The target was a Pseudomonas protein annotated as containing an antitoxin Xre/MbcA/ParS-like toxin-binding domain. The site lay toward the C-terminal end of the sequence shown, where helices and loops presented a mixture of hydrophobic and charged side chains.

Target sequence: MNKATETASPAHSPSTRFFDALALRKDPHACAALLRNQLDVSFYHDLALLVGMPIKELFSMLGVSPAVQRRWKKTQKLTISESDYAFHYALLIQDALGLFEGNRESTVEWLNRPTIALGNVTPASLLSTFVGIKLVESLIWRIENGVLG

Starting minibinder, 81 residues: MSLKEEVLKKIEEVLKQLKISKETQKELLKIIEALLDKGLVPEEEVLENAEDFAIYIVKQYRKMKRKKGKASIKEMLEKFE

In silico complex, binder last:
């Protein structure tokens, strides 16, 4: 017991470990190493806290099947492929929160609203493939920078 | 209806979808009209990308209000020049 008296209750905010992981987005070698070691299911609990929704609702939005959820409950570990997706979901949600200055309700509404820029589909509906994730990431970047079209 | 008027009508609809206060909607519409009048943003591209533009401009407006206590038309126009 060597840390100075820390009485904060982090149960209502994502862990520092979660944010440390997201910071690796700028270091591809460290990022690849993290993902090869597979993320814990706790990463999704942190992501749910970040976006401000119950984890079951988050799984529904992201299209995570009940069978996968049951396996995670037993193993507490994502596969490498699942870790790669989870990491990119978190980066995308962090970036989307930036559009709305941290407003979680606005962010979730945007993720679930059909948008013309994506061909009249919701951003959330594109997250089942890496190509779709990259399309939404590109859209967020264009909006952040005032780039039209 | 002119292209400018179409843009402003579409932006107003989007600002309502984004749940922006009526006071802020009125201020933003004045700012956007001034941007259009001065040719600082392209009318056709703004119309085609109205939601994206609205999200962007709302964020810029709020950032300016936080930094300077207000977001005057002059200061907002300078951002696009």

The starting binder engaged the site mainly through helix 4, which lay against target residues Phe100 and Ile143 to Gly146. Nearby binder residues gathered around the target's Leu148, and salt bridges reached its Glu101, Glu105, Glu109, Arg113 and Glu144. Throughout, residues numbered above 81 belong to the target, and all others named belong to the binder.

Each round made one substitution in the parent, the best design up to that point. All structures and effects on binding came from computation rather than measurement.

## Round 1: Y56L

Tyr56, in binder helix 4, lay along the target's Ile143, Glu144, Asn145 and Gly146. With leucine in its place, predicted affinity was much lower. The variant could not be placed reliably on the target, which suggested that the broad aromatic ring provided support that a smaller, branched side chain could not.

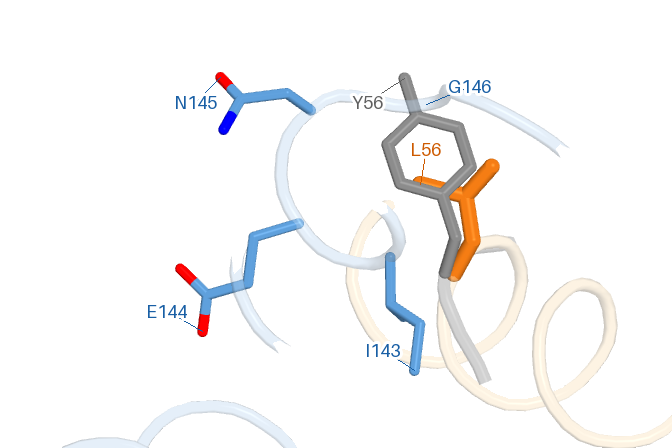
Y56L is shown with the old side chain in gray, the new one in orange, and target residues Ile143 to Gly146 in blue. Only one of the repeated predictions is pictured each time, with dashes for its possible hydrogen bonds; a bond that most other predictions lack is treated as absent in the text.

## Round 2: L47Y

Leu47, in helix 3, had no lasting contact with the target. Changing it to tyrosine left predicted affinity about the same, and the parent was retained. The tyrosine found no steady partner either, probably because this position lay outside the interface.

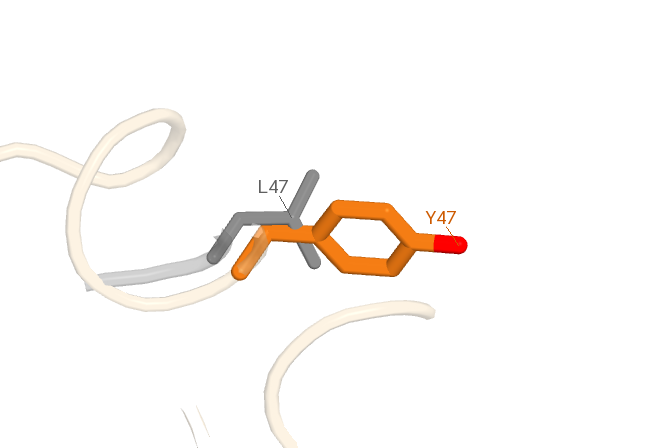
L47Y is shown with no target residue near enough to draw.

## Round 3: Q17L

Gln17, in helix 1, only grazed the target's Arg113. The leucine variant was predicted to bind more tightly and became the parent. Leu17 rested against Arg113, as did the binder's Glu51 in addition to its salt bridge, while Val46 lost contact with Leu148. Arginine has a hydrocarbon stem beneath its charged tip, which may have suited a nonpolar neighbor.

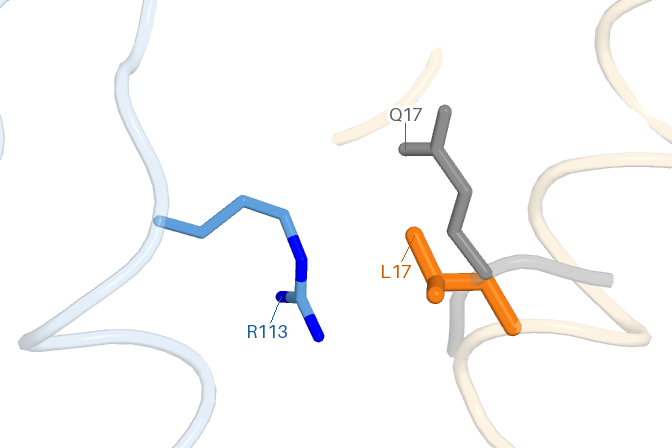
Q17L is shown beside target Arg113.

## Round 4: F53Y

Phe53, in helix 4, sat against the target's Leu148. Adding a hydroxyl to make tyrosine was computed to be unfavorable. Tyr53 still met Leu148 and Tyr56 now reached it too, but Glu45 and Asn49 lost their packing there, and Tyr56 left Asn145. Accommodating the polar group seemed to disturb the surrounding fit.

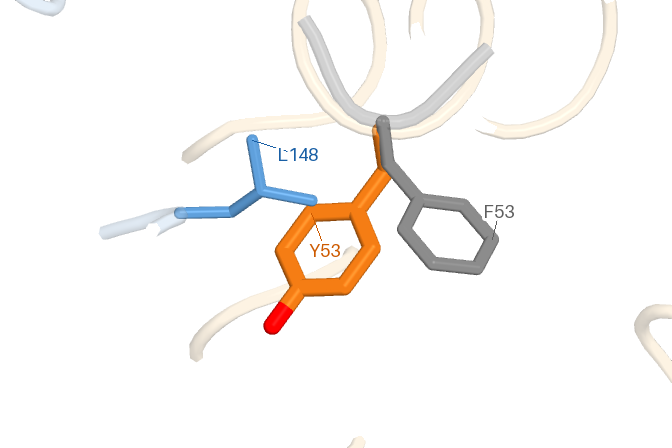
F53Y is shown with target Leu148.

## Round 5: E48I

Glu48, in helix 3, made only marginal contact with the target's Ile116. Predicted affinity increased with isoleucine, and E48I was carried forward. The new side chain was just as marginally engaged, so the contacts did not explain the gain. Removing a charge near a hydrophobic residue was one possible contribution.

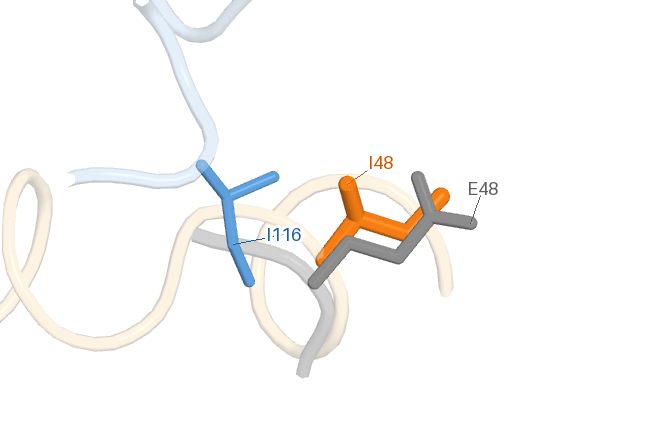
E48I is shown near target Ile116.

## Round 6: L47Y

Tyrosine again replaced Leu47, which still lacked a steady target contact in the parent carrying Q17L and E48I. Predicted affinity was essentially unchanged, and the substitution was not kept. Even with a new neighbor at position 48, Tyr47 did not engage the target.

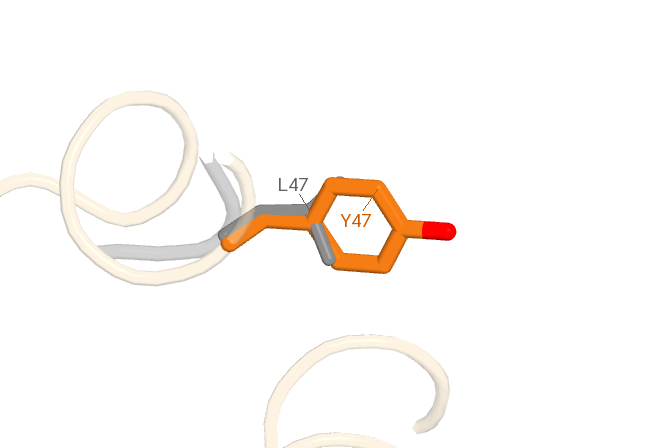
L47Y is shown without target residues, none being close enough.

## Round 7: E45L

Glu45, in helix 3, leaned on the target's Leu148. Leucine here gave a poorer predicted binder. Leu45 kept the contact and added no others, so an apparently better hydrophobic match brought a loss that the contacts left unexplained.

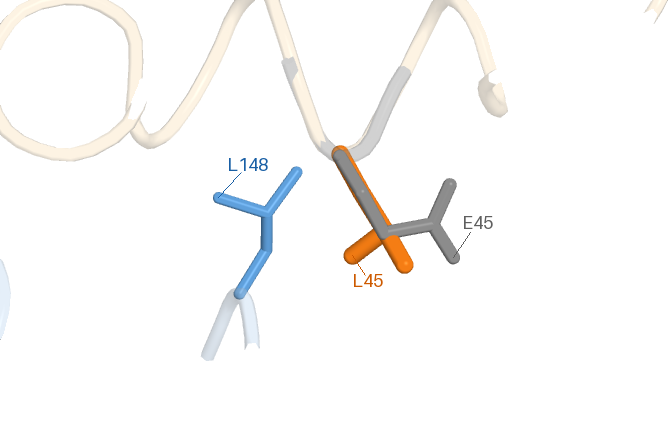
E45L is shown next to target Leu148.

## Round 8: E45F

The same glutamate beside Leu148 was next replaced by phenylalanine. Predicted affinity decreased sharply. Yet Phe45 touched both Leu148 and Gly149, and the binder's Lys59 gained contact with Leu99. Added contact did not ensure a better design, perhaps because the ring was too bulky or the lost charge mattered.

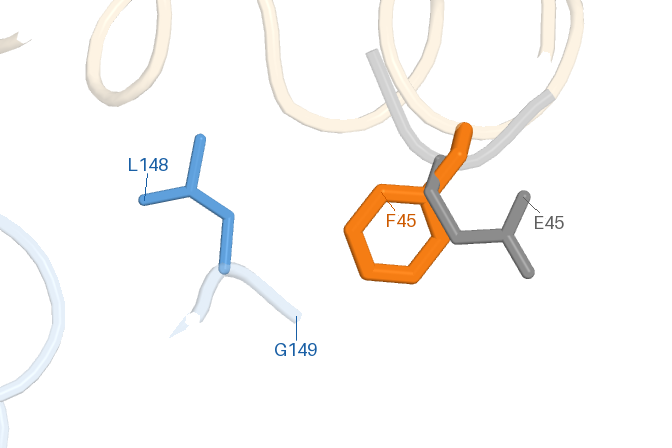
E45F is shown with target Leu148 and Gly149.

## Round 9: E45I

Isoleucine then took the place of Glu45 against Leu148. This variant was predicted to bind more weakly, although the contact persisted. Since every hydrophobic replacement had fared worse, glutamate's charge or polarity probably contributed something that the contacts did not reveal.

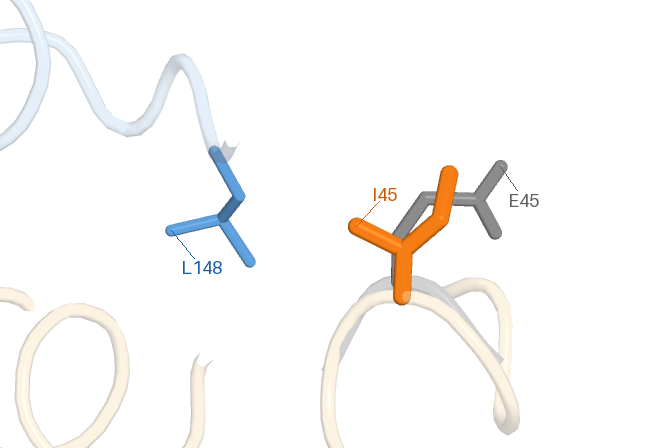
E45I is shown alongside target Leu148.

## Round 10: E51D

Glu51, in helix 4, lay against the target's Arg113 and formed a salt bridge with it. Shortening it to aspartate was computed to be strongly unfavorable. Asp51 preserved the salt bridge but lost the packing, suggesting that glutamate's extra methylene mattered and that charge alone was not enough.

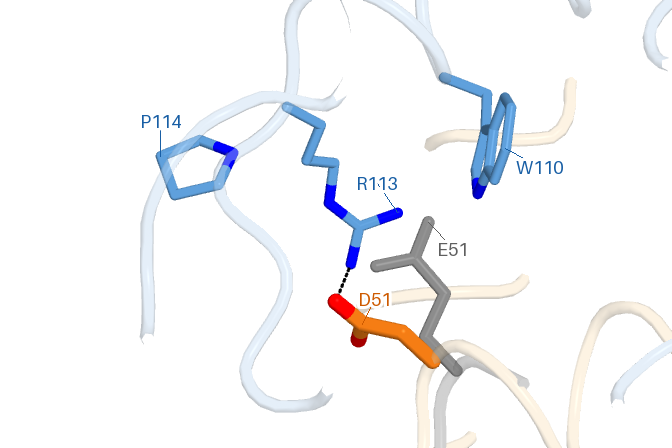
E51D is shown with target Trp110, Arg113 and Pro114.

## Round 11: E43A

Glu43, in helix 3, had no consistent partner on the target. Trimming it to alanine made little difference to predicted affinity, so the parent stood. Ala43 also stayed out of contact, and the position appeared to contribute little to the interface.

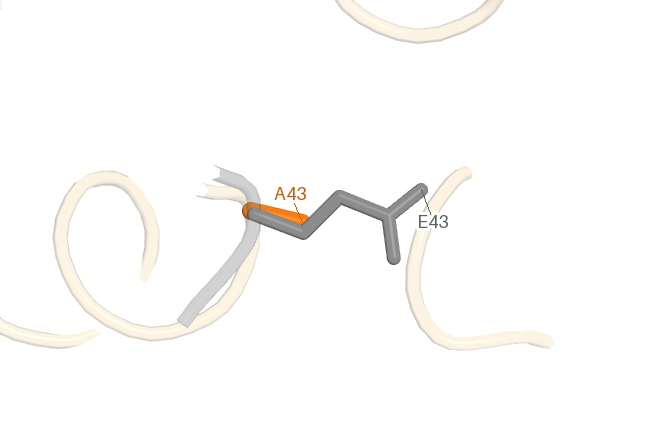
E43A is shown with no target residue in drawing range.

## Round 12: N49Q

Asn49, in the loop before helix 4, touched the target's Leu148. Lengthening it to glutamine was computed to be roughly neutral, and the change was not adopted. Gln49 kept that contact and made a hydrogen bond to the Gly149 backbone. Such a bond may have gained little because it replaced bonds to water.

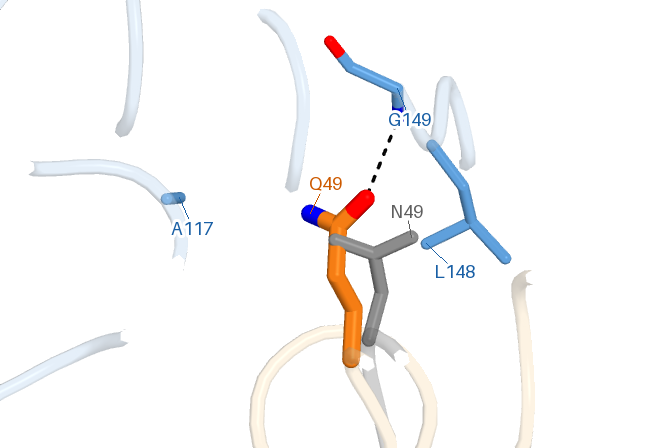
N49Q is shown near target Ala117, Leu148 and Gly149.

## Round 13: E51R

Arginine reversed the charge of Glu51, the packing and salt-bridge partner of the target's Arg113. The result was a far poorer predicted binder. Arg51 paired with Glu109 and still touched Arg113, but brought like charges together. Elsewhere, the binder's Leu17 lost Arg113 and its Lys19 lost the bridge to Glu109. Repulsion and these disruptions probably outweighed the new pairing.

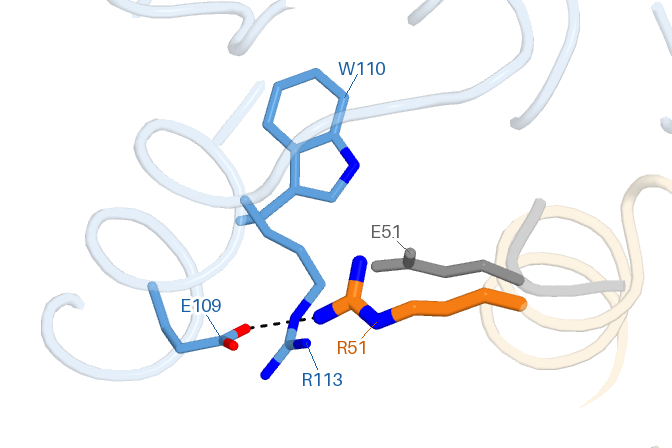
E51R is shown among target Glu109, Trp110 and Arg113.

## Round 14: N49Y

Loop residue Asn49, still resting on Leu148, was changed to tyrosine. Predicted affinity was higher, and this variant became the parent. Tyr49 spanned the target's Ile116, Ala117, Leu148 and Gly149. The ring likely helped by covering a largely nonpolar patch between a target loop and the chain's end, which glutamine had not done.

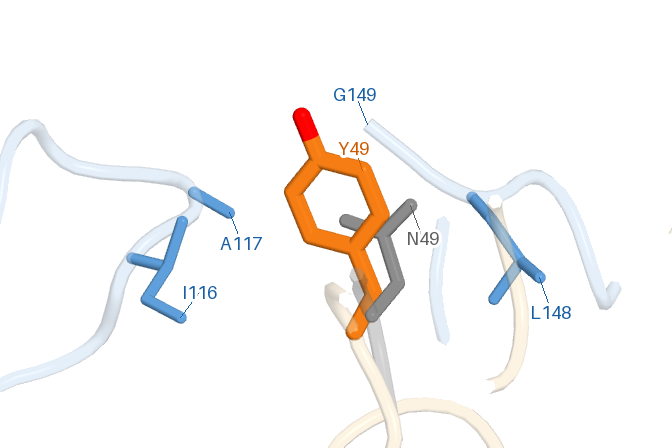
N49Y is shown with target Ile116, Ala117, Leu148 and Gly149.

## Round 15: F53E

Glutamate replaced Phe53, whose ring met the target's Leu148. The variant was predicted to bind much more weakly, and no dependable bound arrangement emerged. Together with F53Y, this suggested that the position needed a nonpolar side chain, with a charge costing more than a hydroxyl.

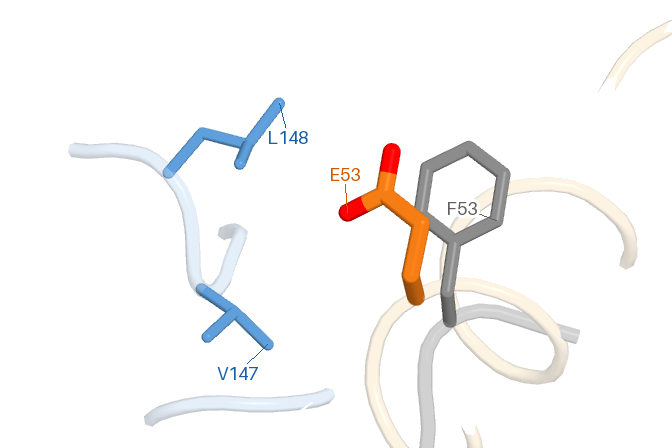
F53E is shown beside target Val147 and Leu148.

## Round 16: L17M

Leu17, lying against the target's Arg113, was exchanged for methionine. Predicted affinity held about level, and leucine stayed. Met17 maintained the contact, while the binder's Val46 regained Leu148. Either nonpolar side chain seemed able to serve beside the arginine.

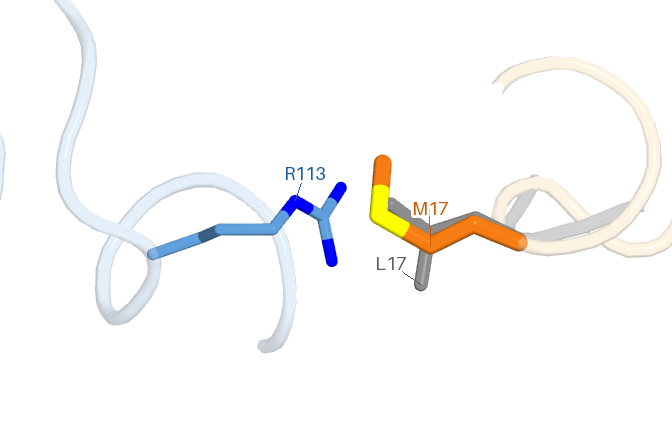
L17M is shown with target Arg113.

## Round 17: K59N

Lys59, in helix 4, hydrogen-bonded to the target's Gly98 backbone, touched Glu101 and Glu144, and formed a salt bridge with the latter. Asparagine gave a comparable predicted binder and was not carried forward. Asn59 traded those interactions for a hydrogen bond to the Leu99 backbone. Either that bond compensated, or lysine's contacts were worth less than they appeared.

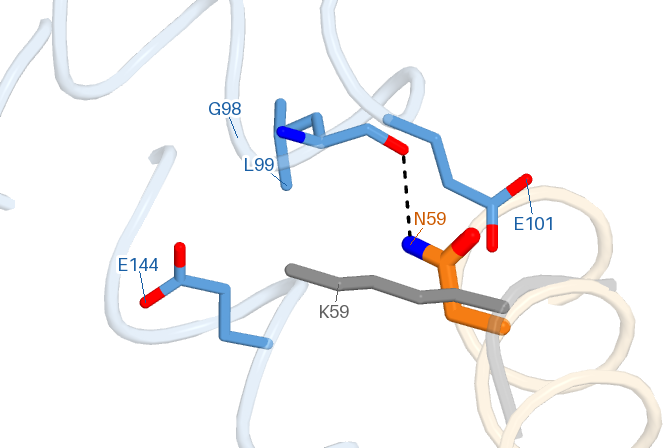
K59N is shown with target Gly98, Leu99, Glu101 and Glu144.

## Round 18: P42Q

Pro42, in the loop before helix 3, just brushed the target's Leu148. With glutamine, predicted affinity scarcely moved, and the parent remained. Gln42 made no stable target contact, so the original light touch had probably mattered little.

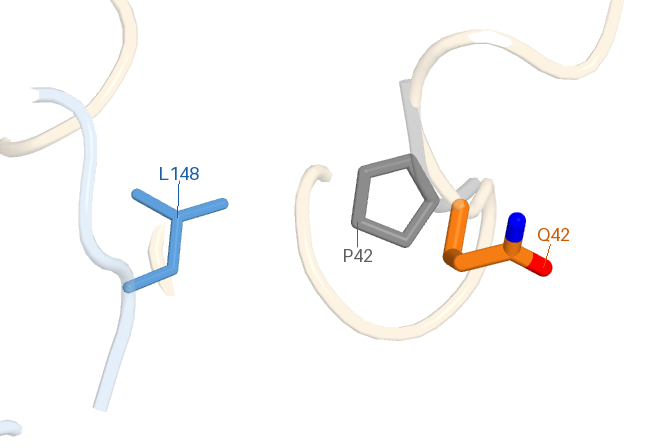
P42Q is shown near target Leu148.

## The final design and the target's preferences

The best design combined Q17L, E48I and N49Y. Its predicted affinity was much higher than that of the starting binder, and its interface was modelled with confidence.

Final sequence: MSLKEEVLKKIEEVLKLLKISKETQKELLKIIEALLDKGLVPEEEVLIYAEDFAIYIVKQYRKMKRKKGKASIKEMLEKFE

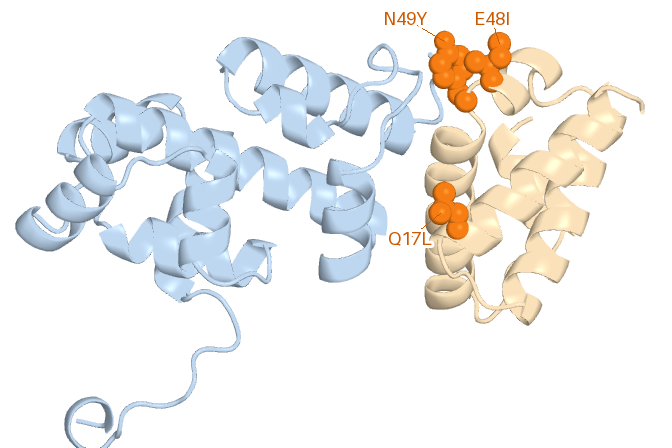
The final complex is shown with the target in pale blue, the binder in pale orange, and the side chains that differ from the start as orange spheres.

The predictions favored aromatic binder residues around the target's C-terminal stretch: tyrosine at 56 along Ile143 to Gly146, phenylalanine at 53 against Leu148, and tyrosine at 49 reaching across to Ile116 and Ala117. The target's Arg113 was best served by glutamate at 51, apparently for both length and charge, with leucine or methionine at 17. Isoleucine was preferred to glutamate at 48, whereas glutamate was preferred at 45, in both cases for uncertain reasons.

The binder's Asp52 and Ile55 added packing against Ile143, and its Lys19, Arg62 and Arg66 paired with target glutamates, though none of these positions was varied. The substitutions tried at 42, 43, 47 and 59 made little difference. The predictions argued against shrinking Tyr56 to leucine, adding polarity at 53, shortening Glu51 or reversing its charge, and making position 45 hydrophobic.